# Fitting a helical minibinder to an endonuclease

A phenylalanine near the start of the target, an endonuclease, offers its ring to the binder from a strand. It belongs to a hydrophobic patch bordered by loops and charged side chains. The binder, an 84-residue minibinder, lays its third helix across this patch.

Target sequence: MPDFVLIKKDGSKMYLELKGRFTASDRVKMKRIKKCYPTLDIRMVFQMGTNRITKVSKTTYMQWCAKEGILAYDCKGKPAHIPTEWLEELR

Starting binder: SLKKKLLKAHKKIIKDFAKELAKIAEKKKKEGMSYEDVKKEAKKAVKKAKKEARKEIGGKDRELLNFTLFTLGIMLNIFLTLMQ

Co-folded model of the target and the binder:
């Protein structure tokens, strides 16, 4: 279940999934969601999106999401926020 | 287990903060609070929620504490944007 369900200006929904750790189980879940619900507006917000998906991988959380066509934002350890562009979709 | 109890505490802290934000939103609607008053009340509420998170999770699971604080911050950010 996503952490937030937000209503956009046009009445449709934006779903936000917040992650500190982005595990293999999380990644399987996101792939399933995109496969089963390809038009669902679900986006990721990471505490530190430059973290790697496994200890041995060079692929970061942000890079993984990009490859999978999932909109994601990296707070980069800065105070918690979402992009201004996403906030403007809500008002 | 300890982890299960801490996750329950995490969820309760998030739920309680959401209730406090809802109360502030209702008060603004009914009493005509300024945005600055809403912001002041919301910041007070998040400070209380963060204090509770440090009490219940702090020293026991640093990753979960950090994630709880992050979630509270995102909630505040969205709430204040919607209340403008």
């Amino acid at each position: 279940m996503p952490d937030f369900v937000l209503i956009k200006k046009d009445g449709s929904k934006m779903y936000l999934e917040l992650k500190g750790r982005f595990t293999a189980s999380d990644r399987v879940k996101m792939k399933r969601i995109k496969k089963c619900y390809p038009t669902l507006d679900i986006r990721m917000v990471f505490q530190m999106g430059t973290n790697r998906i496994t200890k041995v991988s060079k692929t970061t959380y942000m890079q993984w999401c990009a490859k999978e066509g999932i909109l994601a934002y990296d707070c980069k350890g800065k105070p918690a926020h979402i992009p201004t562009e996403w906030l403007e979709e809500l008002r | 287990s300890l982890k299960k109890k801490l996750l329950k505490a995490h969820k309760k802290i998030i739920k309680d903060f959401a209730k406090e934000l809802a109360k502030i939103a209702e008060k603004k609607k009914k009493e005509g609070m300024s945005y600055e008053d809403v912001k002041k009340e919301a910041k007070k509420a998040v400070k209380k929620a963060k204090k509770e998170a440090r009490k219940e999770i702090g020293g026991k699971d640093r990753e979960l504490l950090n994630f709880t604080l992050f979630t509270l911050g995102i909630m505040l950010n969205i709430f204040l944007t919607l209340m403008q």

Each step makes one replacement in the parent sequence, meaning the best binder so far. All structures and changes in binding described here are predictions, not measurements.

## The middle of helix 3 and its surroundings

Binder F70, in helix 3, rests against target Q47, C75 and A80. Does F70M hurt predicted binding? Yes, badly. Methionine reaches target L18, V45 and F46 but leaves C75, while binder F67 shifts from target L18 and K19 to D3. A flexible chain probably braces this spot less well than a flat ring.

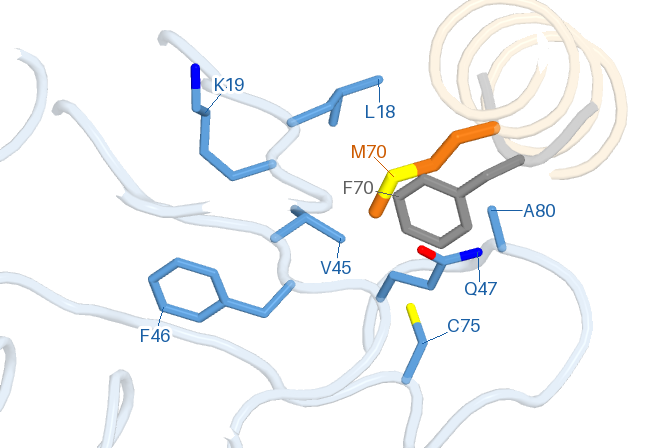
F70M, with the old side chain in gray, the new one in orange, and target L18, K19, V45, F46, Q47, C75 and A80 in blue. Each close-up shows one of several predicted models, with close polar atoms joined by dashes; the discussion ignores those that don't recur across predictions.

Over on helix 1, binder H10 has no lasting contact with the target. Can you tell whether H10R improves affinity? Yes, predicted affinity improves, and R10 joins the parent sequence. The arginine only grazes target D3, but its long, positively charged side chain may be attracted to that acid even without a close fit.

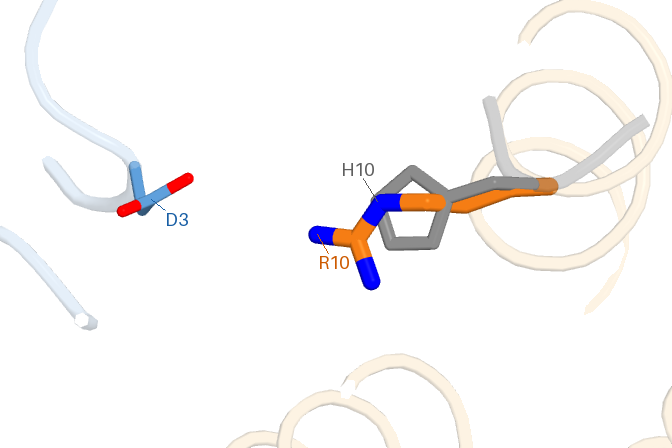
H10R beside target D3.

Back at binder F70, the ring lies against target Q47, C75 and A80. Is binding preserved with F70T? No, it is predicted to fall sharply. The binder can no longer be placed reliably, so there are no new contacts to read. Threonine is probably too short and polar to stand in for the ring.

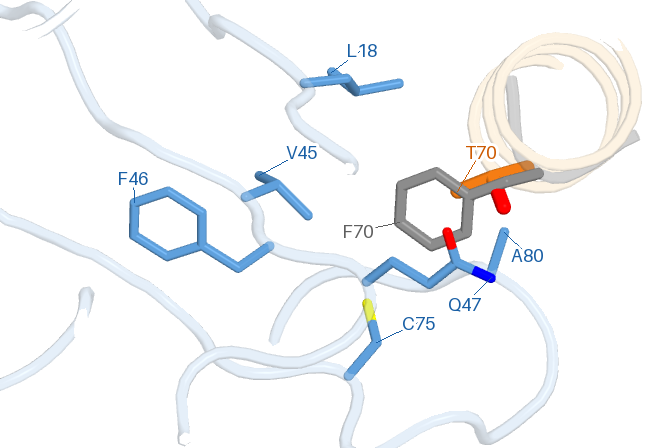
F70T among target L18, V45, F46, Q47, C75 and A80.

## Toward either end of the contact strip

Near the end of helix 3, binder L82 leans on target L90. Is L82R an upgrade? No, the prediction is more of a sidegrade, and leucine stays. Arginine hydrogen-bonds to the backbone of target R91, which may simply offset the lost hydrophobic contact.

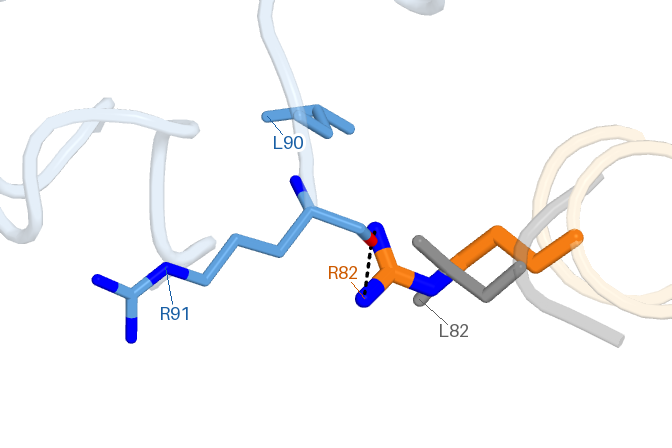
L82R with target L90 and R91.

Binder F67 covers target L18, K19, G20 and Q47. Is F67I good or bad for binding? Good, by the prediction, and I67 is carried forward. Isoleucine keeps only target L18 and K19, but other binder residues gain: R10 forms a salt bridge with target D3, N66 a hydrogen bond to target Q47, and F70 a contact with target F46. The smaller side chain seems to let its neighbors settle in.

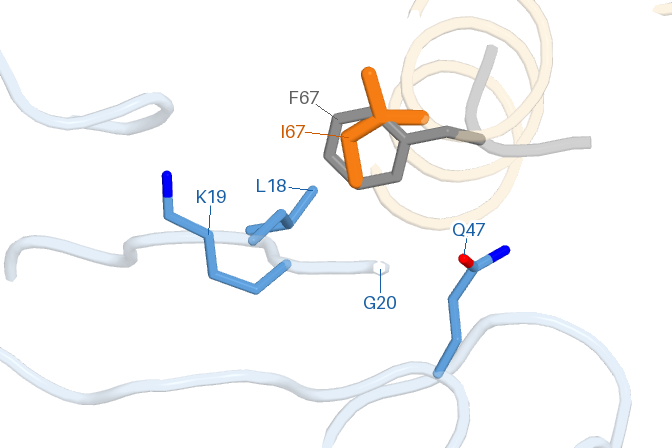
F67I with target L18, K19, G20 and Q47.

Binder I67 now sits against target L18 and K19. Does I67W hurt binding? Yes, the predicted loss is large. Tryptophan hydrogen-bonds to the backbone of target L18, but the earlier packing goes, as does the bond from binder N66 to target Q47. Isoleucine, phenylalanine and tryptophan fare worse in order of size, which suggests that room is limited.

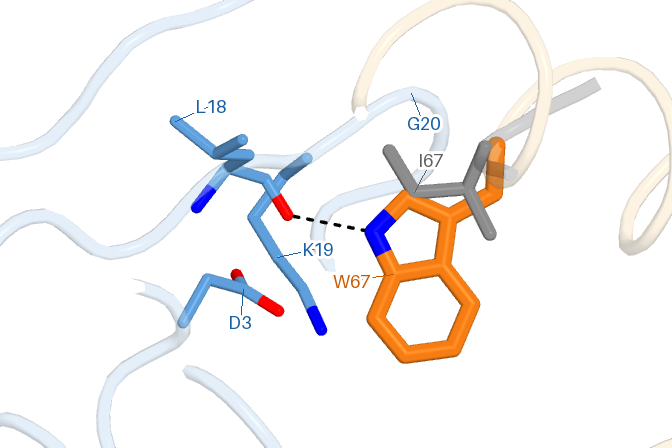
I67W with target D3, L18, K19 and G20.

Binder N77 touches target H81 and hydrogen-bonds to the backbone of target I82. Would you say N77H improves affinity? No, computed affinity is steady, and asparagine remains. Histidine keeps both interactions and adds packing against target I82 and L87, while binder I78 loses target F4. The gain and loss may cancel.

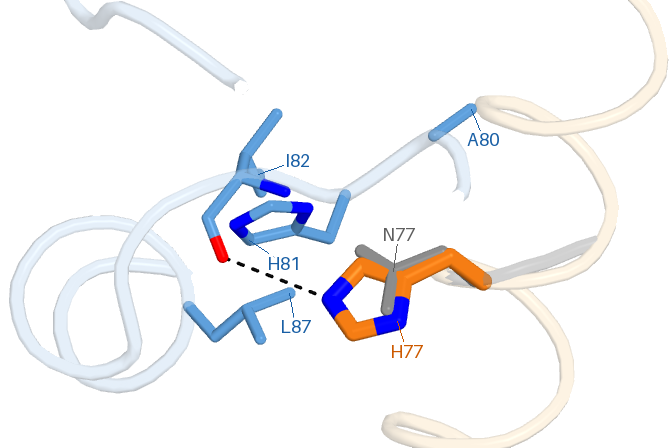
N77H near target A80, H81, I82 and L87.

Binder M75 meets the ring of target F4. Is binding preserved with M75I? Yes, predicted binding is essentially preserved, and the parent sequence keeps methionine. Isoleucine meets the same ring, though binder T71 loses touch with it. Either hydrophobic side chain appears to serve.

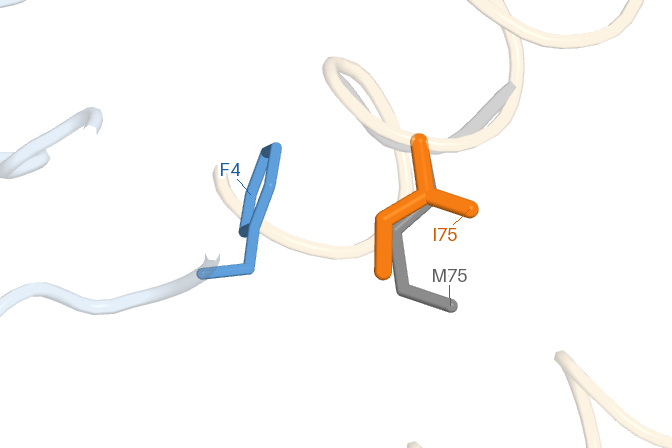
M75I beside target F4.

In the current parent sequence, binder L82 only brushes target L90 and R91. Is L82W an upgrade? No, predicted binding hardly moves, so it is not adopted. Even tryptophan merely skims target R91, suggesting that this position lies too far out for extra bulk to matter.

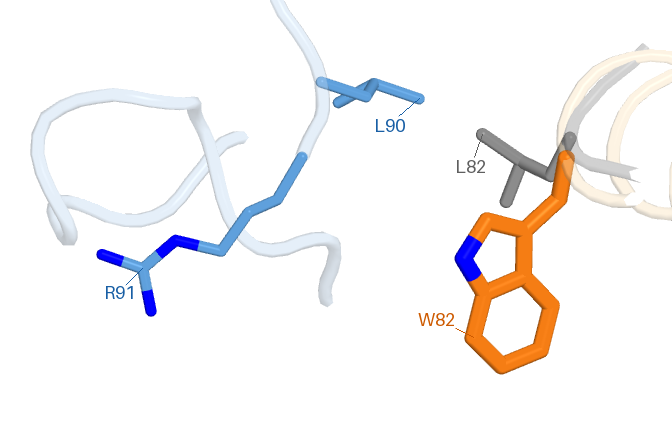
L82W with target L90 and R91.

## The hydrophobic pocket

Binder I74 nestles among target F4, L18, A80, H81 and I82. Is I74L good or bad for binding? Neither, as modelled, and isoleucine stays. Leucine touches the same residues, probably because it matches in size and hydrophobicity. Binder F70 loses target F46 and binder N77 loses its bond to the target I82 backbone, at no evident cost.

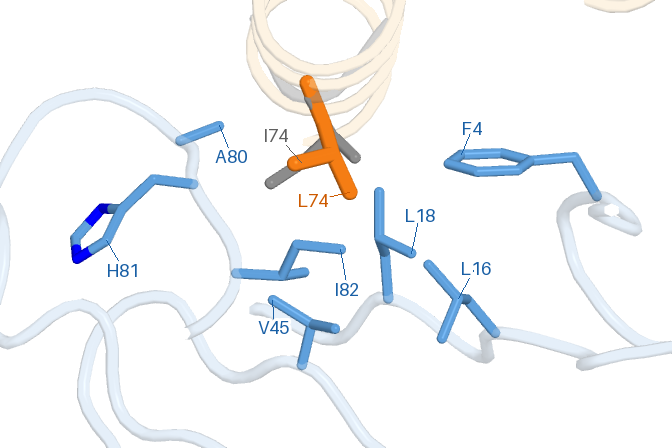
I74L among target F4, L16, L18, V45, A80, H81 and I82.

The same isoleucine bridges the target's strands, at F4 and L18, and its loop from A80 to I82. Does I74W hurt binding? Yes, predicted binding drops steeply. Tryptophan keeps those partners and adds target L16, and binder N77 gains a hydrogen bond to the target A80 backbone. However, binder I67, F70 and N77 lose target L18, F46 and H81, respectively. The large ring likely wedges the helix out of position.

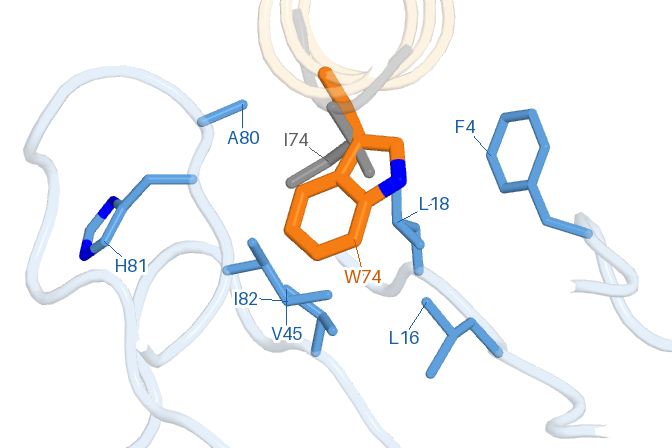
I74W among target F4, L16, L18, V45, A80, H81 and I82.

With binder I74 still between those strands and that loop, can you tell whether I74Y improves affinity? No, expected affinity falls a long way. No dependable bound arrangement emerges, so contacts cannot show why. Taken with leucine and tryptophan, the result suggests a pocket sized for an aliphatic side chain and too tight for a large aromatic one.

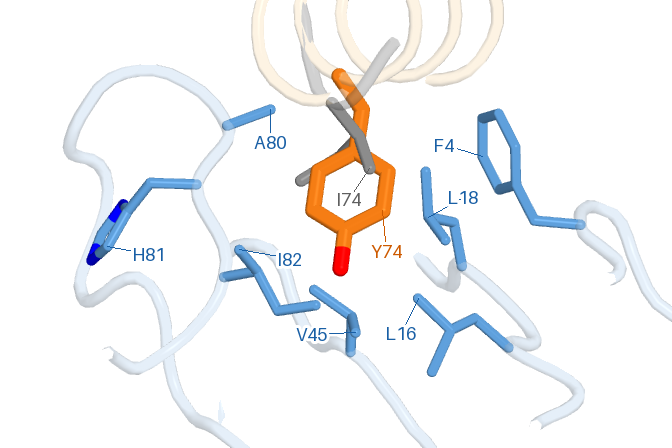
I74Y with target F4, L16, L18, V45, A80, H81 and I82.

## The target's loops and the rim of the site

Binder N66 hydrogen-bonds to Q47 in a target loop. Is binding preserved with N66T? No, predicted binding is reduced. Threonine makes only faint contact with target Q47. Although it is polar too, it is probably too short to make the bond that asparagine's amide does.

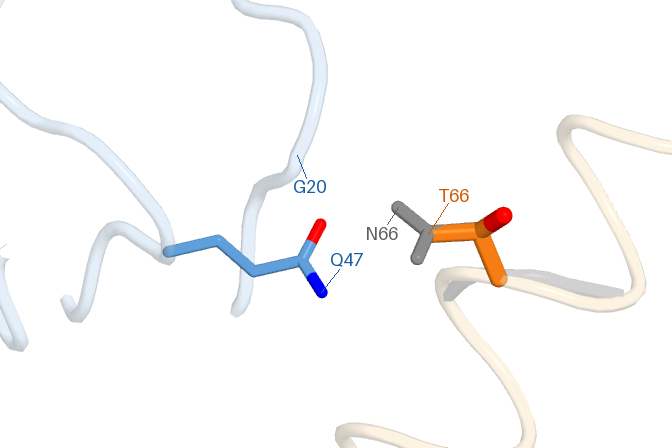
N66T near target G20 and Q47.

Binder G73, with no side chain, just brushes target A80. Is G73H an upgrade? No, it is a large predicted downgrade. Histidine presses on target P79 and A80, while binder F70 loses target F46 and binder N77 loses its bond to the target I82 backbone. I74L tolerates those same losses, so they cannot be the whole explanation. The added ring may crowd a place where helix and loop need to approach closely.

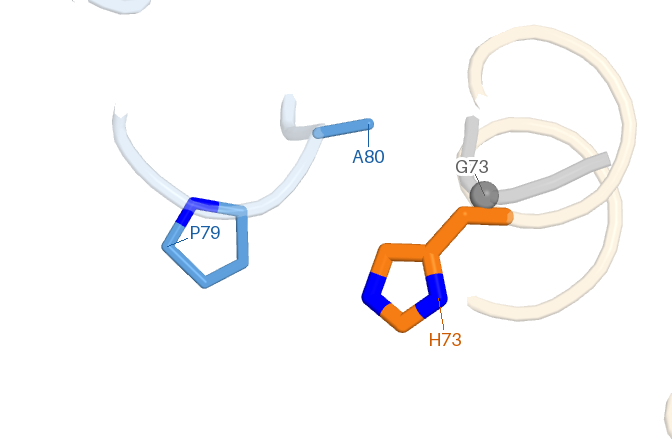
G73H beside target P79 and A80.

Binder E63 lies along target R21 and forms a salt bridge with it. Is E63D good or bad for binding? Neither, in the prediction, and glutamate is retained. The shorter aspartate keeps the salt bridge without the packing, so that packing appears dispensable.

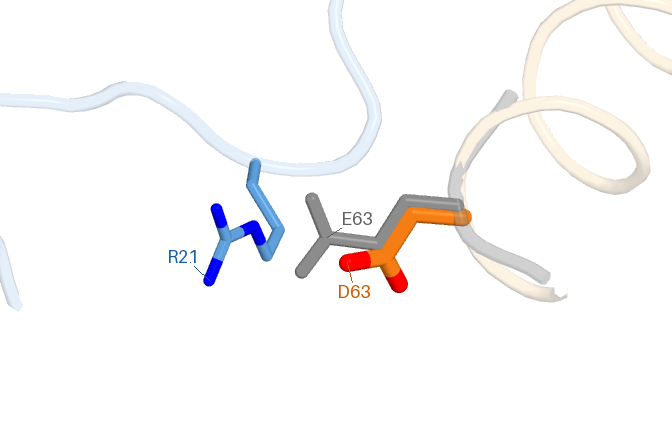
E63D beside target R21.

Binder T81 touches L87 on a target helix. Does T81Y hurt binding? No, it is predicted to help, and Y81 enters the parent sequence. Tyrosine lies against both target L87 and E88. Its broad ring probably covers surface that threonine cannot reach, while its hydroxyl suits a partly exposed edge.

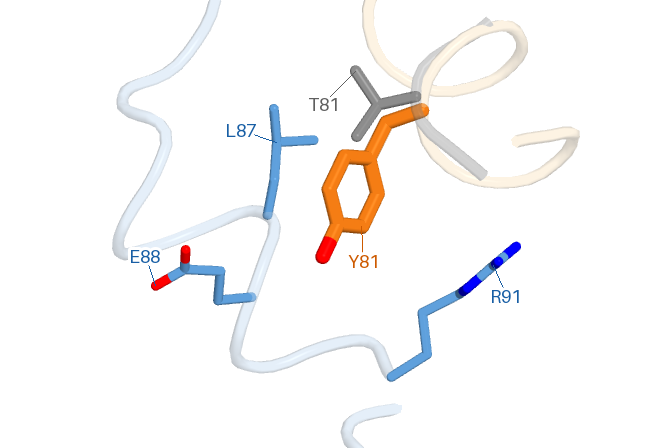
T81Y with target L87, E88 and R91.

At the other end of the interface, binder E63 still pairs with target R21. Would you expect E63F to improve affinity? No, computed affinity holds level, and the parent sequence is unchanged. Phenylalanine gives up the salt bridge but rests against the arginine. Aromatic rings can interact favorably with positive charges, which may compensate.

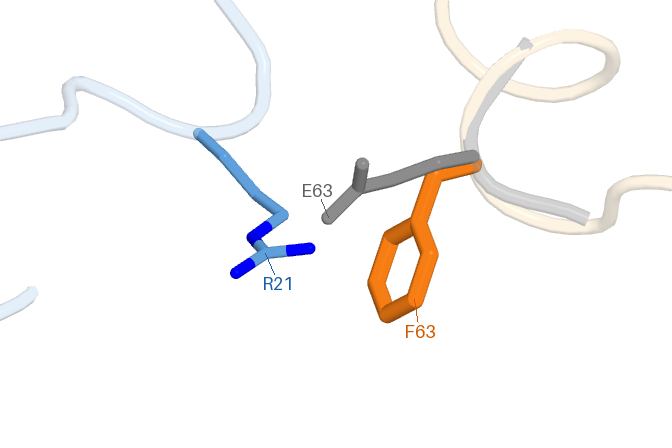
E63F beside target R21.

E63R reverses the binder's charge at that same salt bridge with target R21. Is binding preserved? Yes, predicted binding is essentially intact, and glutamate again stays. The new arginine lies against target R21 despite their like charges. With acidic, aromatic and basic residues all faring alike, this pairing probably contributes little, perhaps because water screens it.

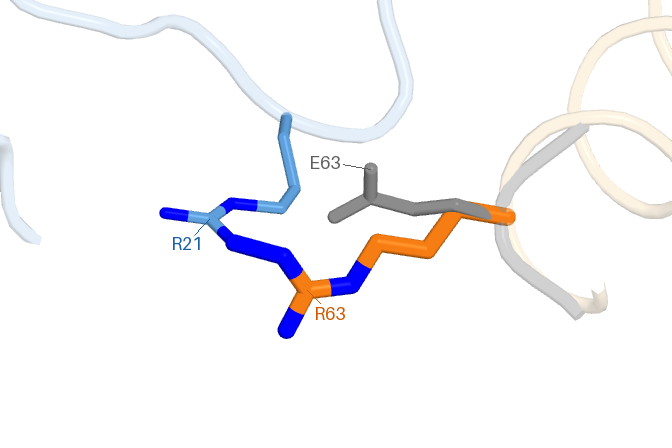
E63R beside target R21.

Binder T71 contacts target F4 and L18. Is T71S an upgrade? No, it is a predicted sidegrade and is not kept. Serine, one methyl group smaller, holds on to target F4 but not L18, and binder I78 also slips off target F4. These contacts may be expendable because other binder residues, such as I74, cover the same surface.

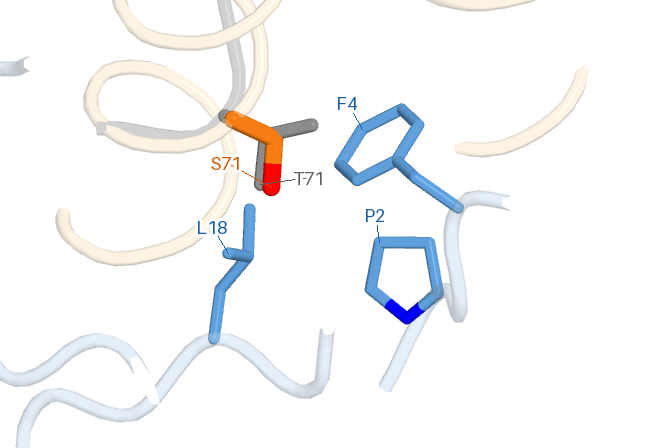
T71S with target P2, F4 and L18.

## The interface as a whole

The best design carries H10R, F67I and T81Y. It is predicted to bind far better than the starting binder, and its interface is modelled with confidence.

Final binder: SLKKKLLKARKKIIKDFAKELAKIAEKKKKEGMSYEDVKKEAKKAVKKAKKEARKEIGGKDRELLNITLFTLGIMLNIFLYLMQ

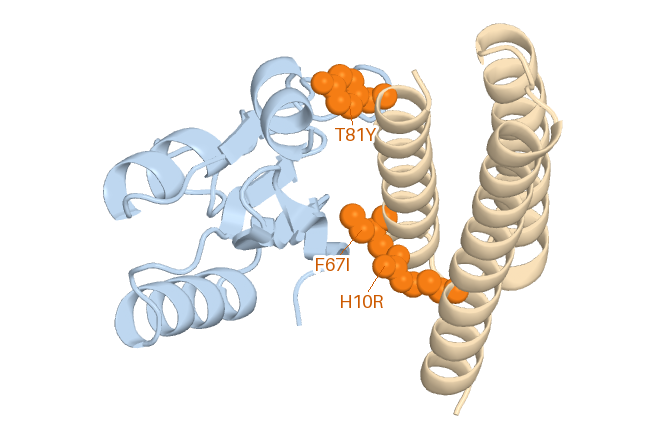
The whole final complex, with the target in pale blue, the binder in pale orange and the side chains that differ from the start as orange spheres.

For this target, the predictions favor a helix with a closely fitted hydrophobic center. Binder position 70 wants phenylalanine, which ends up among target L18, V45, F46, Q47, C75 and A80. Position 74 wants isoleucine or leucine between the target's strands and its A80 to I82 loop, and position 67 does best with a compact isoleucine against target L18 and K19. Hydrophobic residues at binder positions 75 and 78 complete the cover over target F4, though position 78 is untested.

Around that center, the predictions favor binder asparagine at 66 to bond with target Q47, arginine at 10 to pair with target D3, and tyrosine at 81 to cover target L87 and E88. Binder position 77 accepts asparagine or histidine, 71 accepts threonine or serine, and 63 and 82 tolerate quite different side chains.

The predictions argue against trading the binder's ring at 70 for methionine or threonine, replacing the amide at 66 with threonine, and forcing bulky rings into 67, 73 or 74. Added bulk is predicted to pay at position 81 on the rim, whereas in the center a side chain can touch more of the target and still leave the design much worse.